The target is thioredoxin from Hyphomicrobium.

Target sequence: MLALASNAQAAELIMVRQTGCSWCALWDREIGPIYPVSDEGRFAPLRHIDLRAPLPSFITKPVTVTPTFILVEDDREIGRITGYPGETFFWGMLSEIFELSSFGQNKPS

Starting nanobody, numbered sequentially along its chain: QVQLVESGGGLVQAGGSLRLSCAASGSIFGTKYMGWYRQAPGKQRELVAAILSDGPTAYADSVKGRFTISRDNAKNTVYLQMNSLKPGDTAVYYCNLKRLRRSVYYDYWGQGTQVTVSS

The two are predicted to dock like this:
Amino acid sequence: MLALASNAQAAELIMVRQTGCSWCALWDREIGPIYPVSDEGRFAPLRHIDLRAPLPSFITKPVTVTPTFILVEDDREIGRITGYPGETFFWGMLSEIFELSSFGQNKPS
Amino acid sequence: QVQLVESGGGLVQAGGSLRLSCAASGSIFGTKYMGWYRQAPGKQRELVAAILSDGPTAYADSVKGRFTISRDNAKNTVYLQMNSLKPGDTAVYYCNLKRLRRSVYYDYWGQGTQVTVSS
């Protein structure tokens, strides 16, 4: 009868990717092992979506580049990173979009 | 304004062990993590291990169970204990420190230390 709502939390980081994407593979090697244990990854677990698969309907901007990372919270797109700009720039860009979510309100500086 | 000094590399036979050290100095407040990367000739640099400021660790699949990262906060030093070394572990190992300050990530790298594993 009653569905468990504990996983209706709100934030995910969607990584739109495709087979043969060399920049996706580089991200997997450089960021992939760290992300799930980081503050960001605990707040917004990673979800893979293939480029050819439909995005959630509330995401209205198309994706044409892989990888593309979309931070979603409460069925709303918070921000995105198009492409993988390398490790240092990625973390900086990620921090910027996370600050726009409830992550920024709850994170100690 | 952050300096990273690696040590502990060298030549070792397969199956042997090495311990790398990386001492950080300078303006290190706001460190998010420190870690080790490696680069073999003709290959892209890859993450080996990282330790986050709040304690969690991460490892590349190829080194899990063989390598251990640890930190001495009093000395601002991270260590990489490398056991059961294989020829495929031969690479230059780089220490890396990432800082977050005022929402900006800063990225610092050591000069690298050579690890050579002979068969």

Every structure and binding outcome here is a computed prediction, with no laboratory measurement behind it.

## Step 1: Tyr105 to Lys

True or false: changing the binder's Tyr105 to Lys, in CDR3, would boost affinity.

Result: False; predicted affinity falls sharply. Tyr105 lies against the target's Trp91, Gly92 and Ser95 and hydrogen-bonds to Glu40, while the lysine variant has no reliable pose. A charge probably suits this largely nonpolar patch poorly. The starting design remains the template, the best design so far.

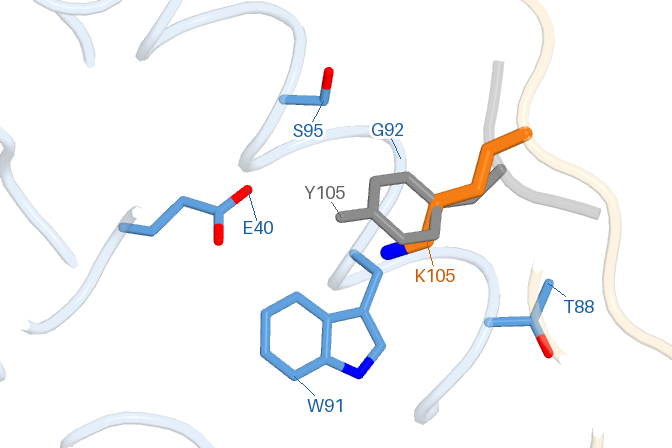
Tyr105 (gray) to Lys (orange), overlaid on the template's pose, with target Glu40, Trp91, Gly92 and Ser95 in blue. Throughout, dashed lines are the polar contacts of just the one model drawn; a bond that most other predictions lack is treated as absent in the text.

## Step 2: Leu100 to Phe

Could Leu100 to Phe, in CDR3, cost the binder some grip?

Result: No, the modelled grip tightens greatly. Leucine only grazes the target's Ser95, whereas phenylalanine rests against it, suggesting that the flat ring covers this helix better. Elsewhere, binder Lys32 gains contact with target Trp91 and loses its salt bridge to Asp39. This variant becomes the template.

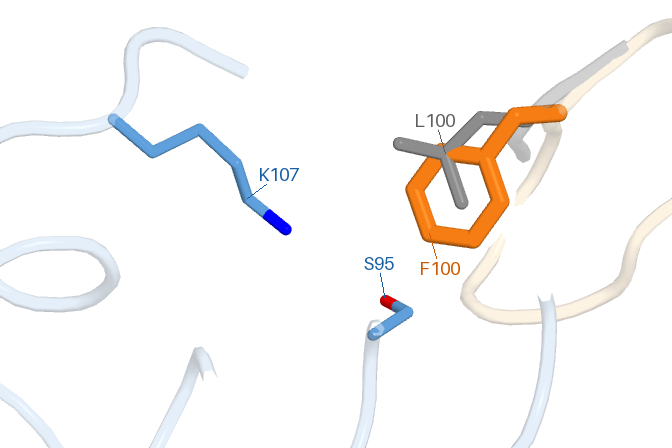
Leu100 to Phe, with target Ser95 and Lys107.

## Step 3: Leu52 to Asn

Does Leu52 to Asn, in CDR2, disrupt the binder's association with the target?

Result: Yes, predicted association is severely disrupted. Leu52 presses against target Val37 and Ser38; with asparagine, the binder cannot be placed with confidence. A polar amide is probably a poor replacement for leucine's close, nonpolar fit. Leu52 stays.

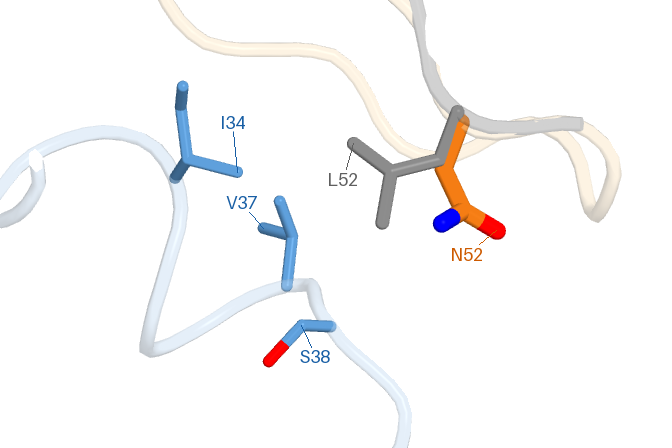
Leu52 to Asn, overlaid on the template's pose, with target Ile34, Val37 and Ser38.

## Step 4: Tyr59 to Lys

What binding outcome is expected from Tyr59 to Lys, in the binder's CDR2?

Result: Likely much impaired relative to the template. Both residues merely brush target Pro33, so the contacts do not explain the loss. Tyrosine may instead support the nanobody's own structure, and it is retained.

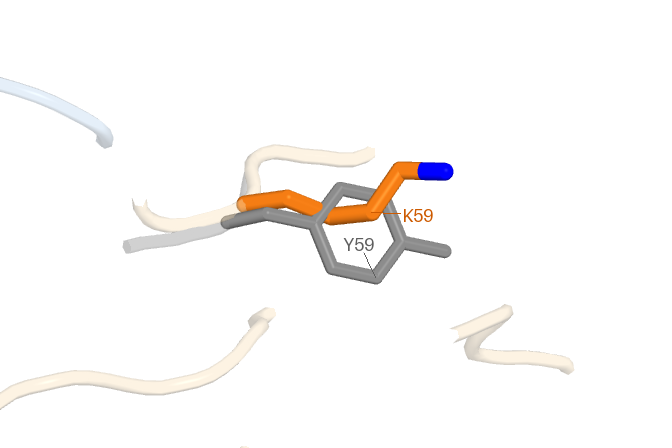
Tyr59 to Lys, with no target residue close enough to draw.

## Step 5: Tyr59 to Phe

Is changing the binder's Tyr59 to Phe likely to strengthen binding?

Result: No, it is predicted to weaken it, though less than lysine does. The marginal contact with target Pro33 is unchanged and again offers no explanation. Phenylalanine lacks only tyrosine's hydroxyl, so both ring and hydroxyl may matter within the binder. The template stands.

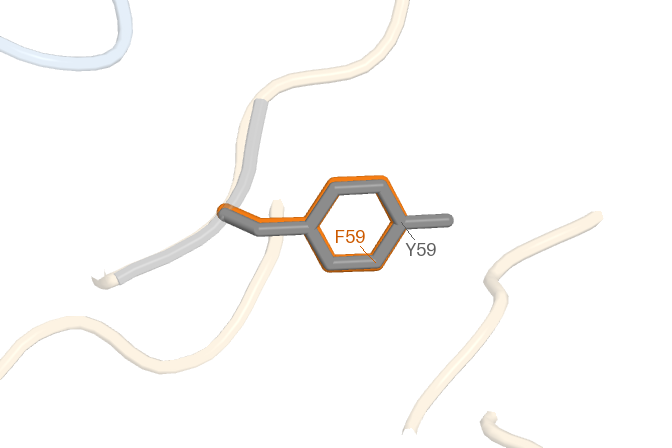
Tyr59 to Phe, with no target residue near enough to show.

## Step 6: Tyr105 to His

True or false: Tyr105 to His would raise the binder's affinity.

Result: False; computed affinity drops steeply. In the current template, Tyr105 leans on target Trp91 and Gly92, but histidine leaves the pose uncertain. Its smaller, more polar ring suggests that aromaticity alone does not satisfy this patch. The substitution is dropped.

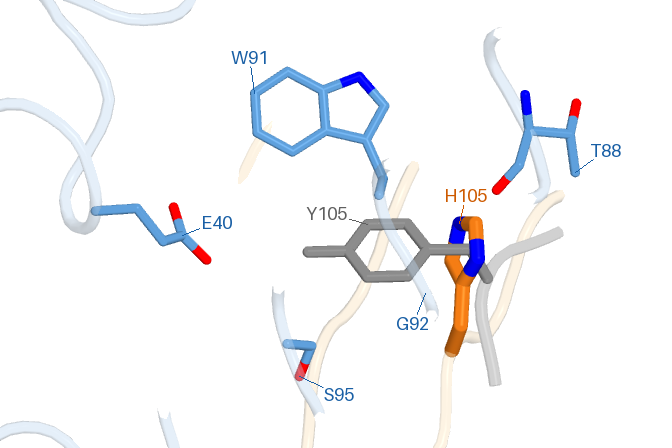
Tyr105 to His, with target Glu40, Thr88, Trp91 and Gly92.

## Step 7: Tyr105 to Glu

Could Tyr105 to Glu cost the binder some of its hold?

Result: Yes, the predicted hold loosens greatly. Tyrosine's contacts with target Trp91 and Gly92 give way to no dependable arrangement. A carboxylate is costly to bury, and the target's nearby Glu40 may also repel it. The template is unchanged.

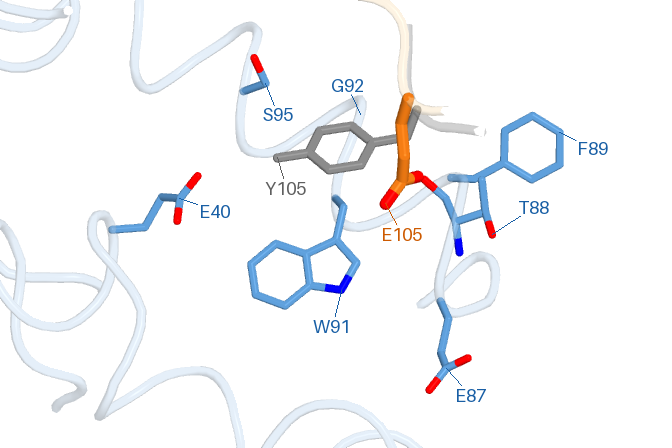
Tyr105 to Glu, overlaid on the template's pose, with target Glu40, Glu87, Trp91 and Gly92.

## Step 8: Phe100 to Trp

Does Phe100 to Trp disrupt the binder's association?

Result: Yes, modelled association suffers badly. Phe100 sits against target Ser95, while the tryptophan variant finds no convincing pose. With leucine also worse than phenylalanine, the site seems to have room for one ring but not a fused pair. Phe100 stays.

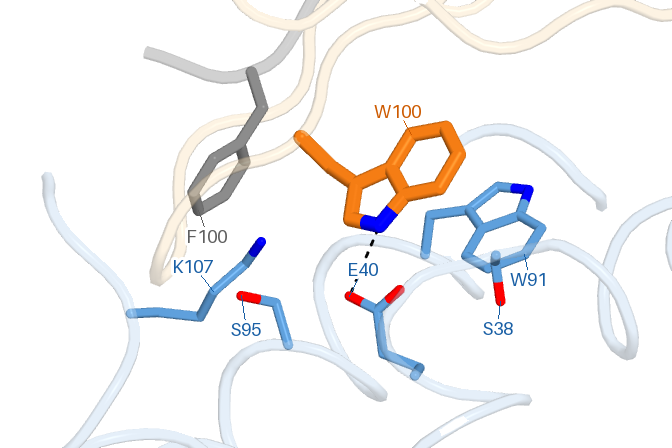
Phe100 to Trp, with target Glu40, Trp91, Ser95 and Lys107.

## Step 9: Tyr105 to Leu

How is the binder expected to fare with Tyr105 to Leu?

Result: Likely improved relative to the template. Contact shifts from target Trp91 and Gly92 to Thr88 and Trp91. Set beside lysine, histidine and glutamate, leucine suggests that hydrophobic surface against Trp91 is what counts, and that a ring is unnecessary. Leu105 joins Phe100 in the template.

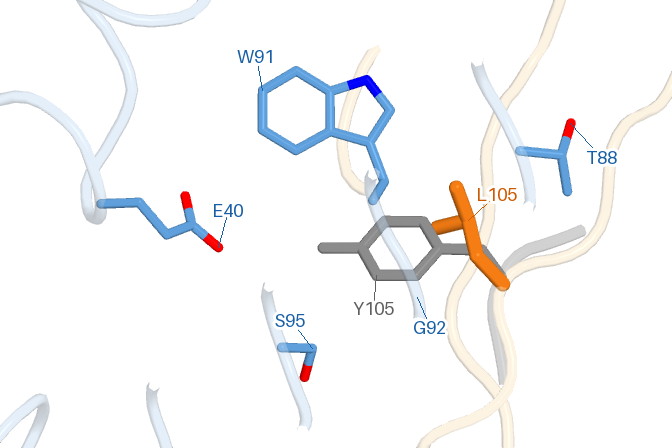
Tyr105 to Leu, with target Thr88, Trp91 and Gly92.

## Step 10: Ala58 to Leu

Is Ala58 to Leu, in the binder's CDR2, likely to strengthen binding?

Result: No, predicted binding is far weaker. Alanine's methyl group nestles against target Pro33 and Ile34, and leucine yields no trustworthy pose. Its nonpolar chemistry matches these neighbors, but there is probably no room for it. Ala58 is kept.

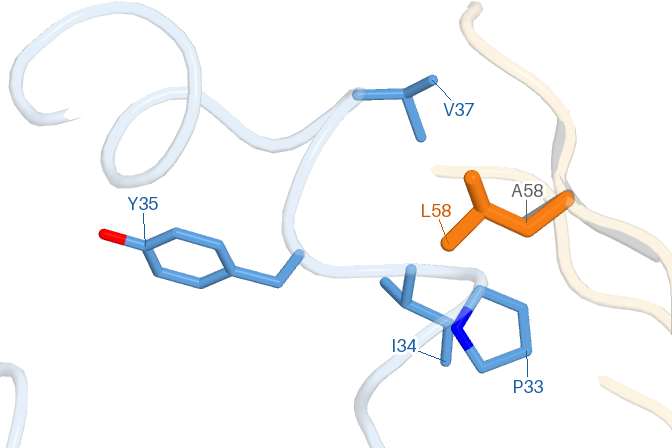
Ala58 to Leu, overlaid on the template's pose, with target Pro33, Ile34, Tyr35 and Val37.

## Step 11: Ala58 to Val

True or false: Ala58 to Val would boost the binder's affinity.

Result: False; expected affinity falls a long way. Alanine's fit against target Pro33 and Ile34 is replaced by an uncertain placement. Even two added methyl groups appear to crowd this spot, so the template keeps alanine.

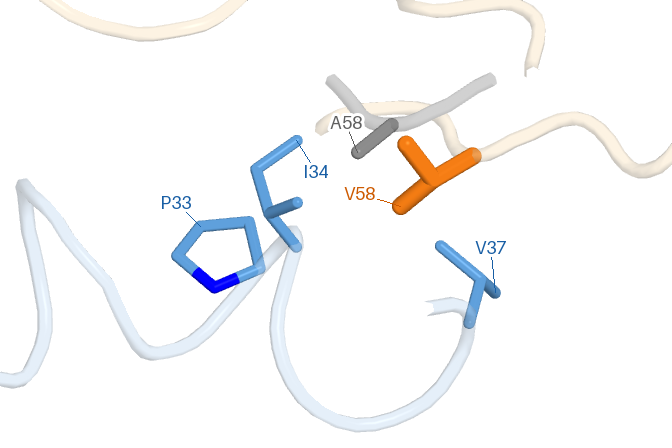
Ala58 to Val, with target Pro33, Ile34 and Val37.

## Step 12: Ser53 to Lys

Could Ser53 to Lys, in CDR2, loosen the binder's grip?

Result: No, the computed grip tightens. Neither residue makes lasting contact with the target, so direct contacts do not explain the gain. Longer-range attraction to the target's acidic Asp39 and Glu40 is one possibility. Lys53 enters the template.

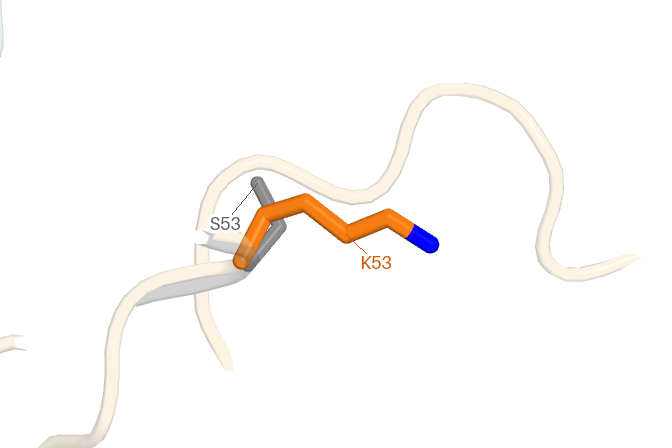
Ser53 to Lys, with no target residue within drawing range.

## Step 13: Thr57 to Ile

Does Thr57 to Ile, in CDR2, disrupt the binder's association?

Result: Yes, the predicted disruption is large. Thr57 only skims target Val37, yet isoleucine leaves the binder without a well-defined pose. So light a contact hardly explains this; threonine's hydroxyl may help shape the loop. Thr57 remains.

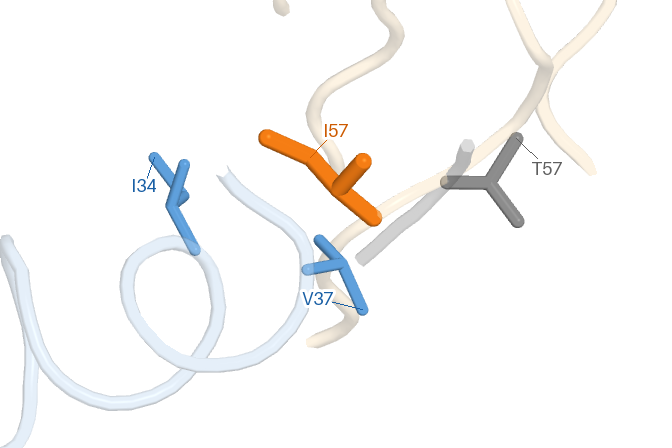
Thr57 to Ile, overlaid on the template's pose, with target Ile34 and Val37.

## Step 14: Ala58 to Phe

What is the expected outcome of changing the binder's Ala58 to Phe?

Result: Likely far worse than the template. Where alanine tucks against target Pro33 and Ile34, phenylalanine gives no credible pose. As with leucine and valine, extra bulk probably holds the surfaces apart. The substitution is discarded.

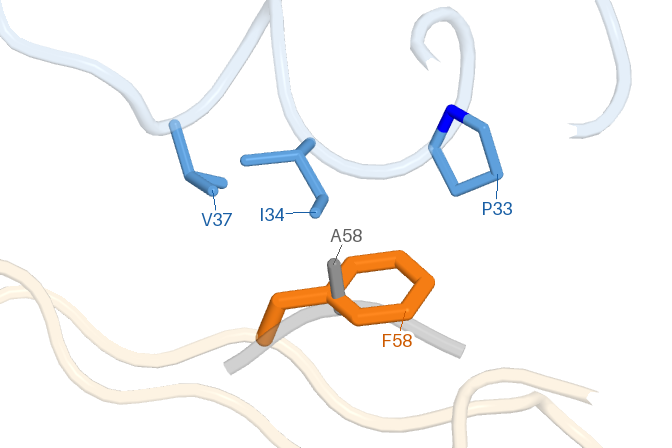
Ala58 to Phe, with target Pro33, Ile34 and Val37.

## Step 15: Leu52 to Ile

Is changing the binder's Leu52 to Ile likely to strengthen binding?

Result: No, it is predicted to weaken it greatly. Leucine fits against target Val37 and Ser38, but its isomer cannot be reliably positioned. Isoleucine is similarly hydrophobic and branches nearer the backbone, which implies that shape matters too. The template keeps leucine.

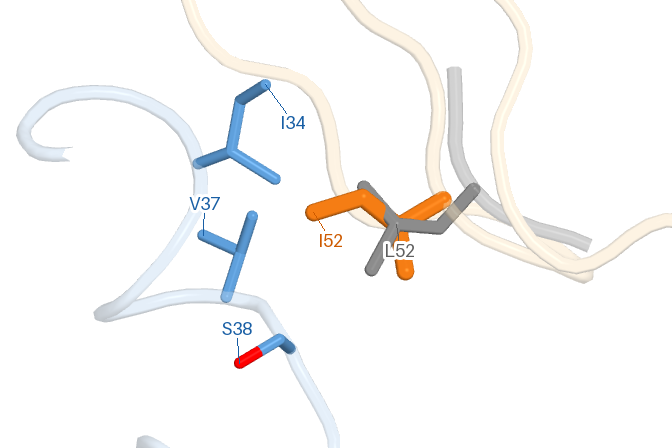
Leu52 to Ile, overlaid on the template's pose, with target Ile34, Val37 and Ser38.

## Step 16: Leu52 to Gly

True or false: Leu52 to Gly would increase the binder's affinity.

Result: False; modelled affinity plunges. Glycine removes the side chain that meets target Val37 and Ser38, and no clear pose emerges. It probably leaves a gap and may make the loop more flexible. Leu52 stays.

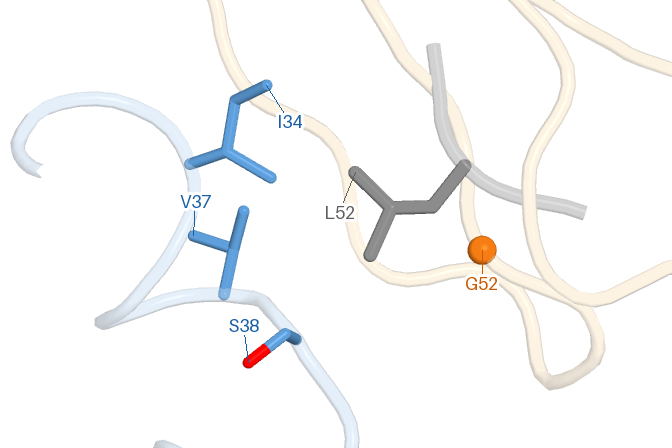
Leu52 to Gly, with target Ile34, Val37 and Ser38.

## What this target wants

The best design combines Leu100 to Phe, Tyr105 to Leu and Ser53 to Lys, and is predicted to bind far better than the start.

Final sequence: QVQLVESGGGLVQAGGSLRLSCAASGSIFGTKYMGWYRQAPGKQRELVAAILKDGPTAYADSVKGRFTISRDNAKNTVYLQMNSLKPGDTAVYYCNLKRFRRSVLYDYWGQGTQVTVSS

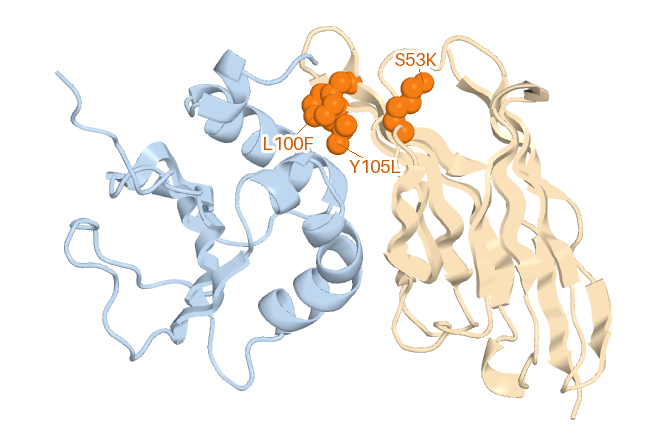
The final complex, target pale blue and binder pale orange, with the substituted side chains as orange spheres.

The predictions favor close nonpolar contact with two helical patches. Along target Pro33, Ile34 and Val37, they favor a small alanine at binder position 58 and leucine's particular shape at 52. Along target Thr88, Trp91 and Ser95, they favor hydrophobic leucine at binder position 105 and phenylalanine at 100.

Other binder residues contribute to the modelled interface but are untested by substitution. Tyr33 spans target Ile34 and Trp91, while binder Leu47, Ala50 and Pro56 line the first patch. Binder Lys32, Asp54 and Lys98 form salt bridges with target Glu40, Arg42 and Glu87, respectively. Binder Tyr37 hydrogen-bonds to target Glu87, and binder Asp107 to target Thr88.

At the margins, the predictions favor the binder's Lys53, Thr57 and Tyr59, despite little or no target contact. They argue against enlarging Ala58, replacing Leu52 even with its isomer, using tryptophan at 100, and putting a charged residue or histidine at 105.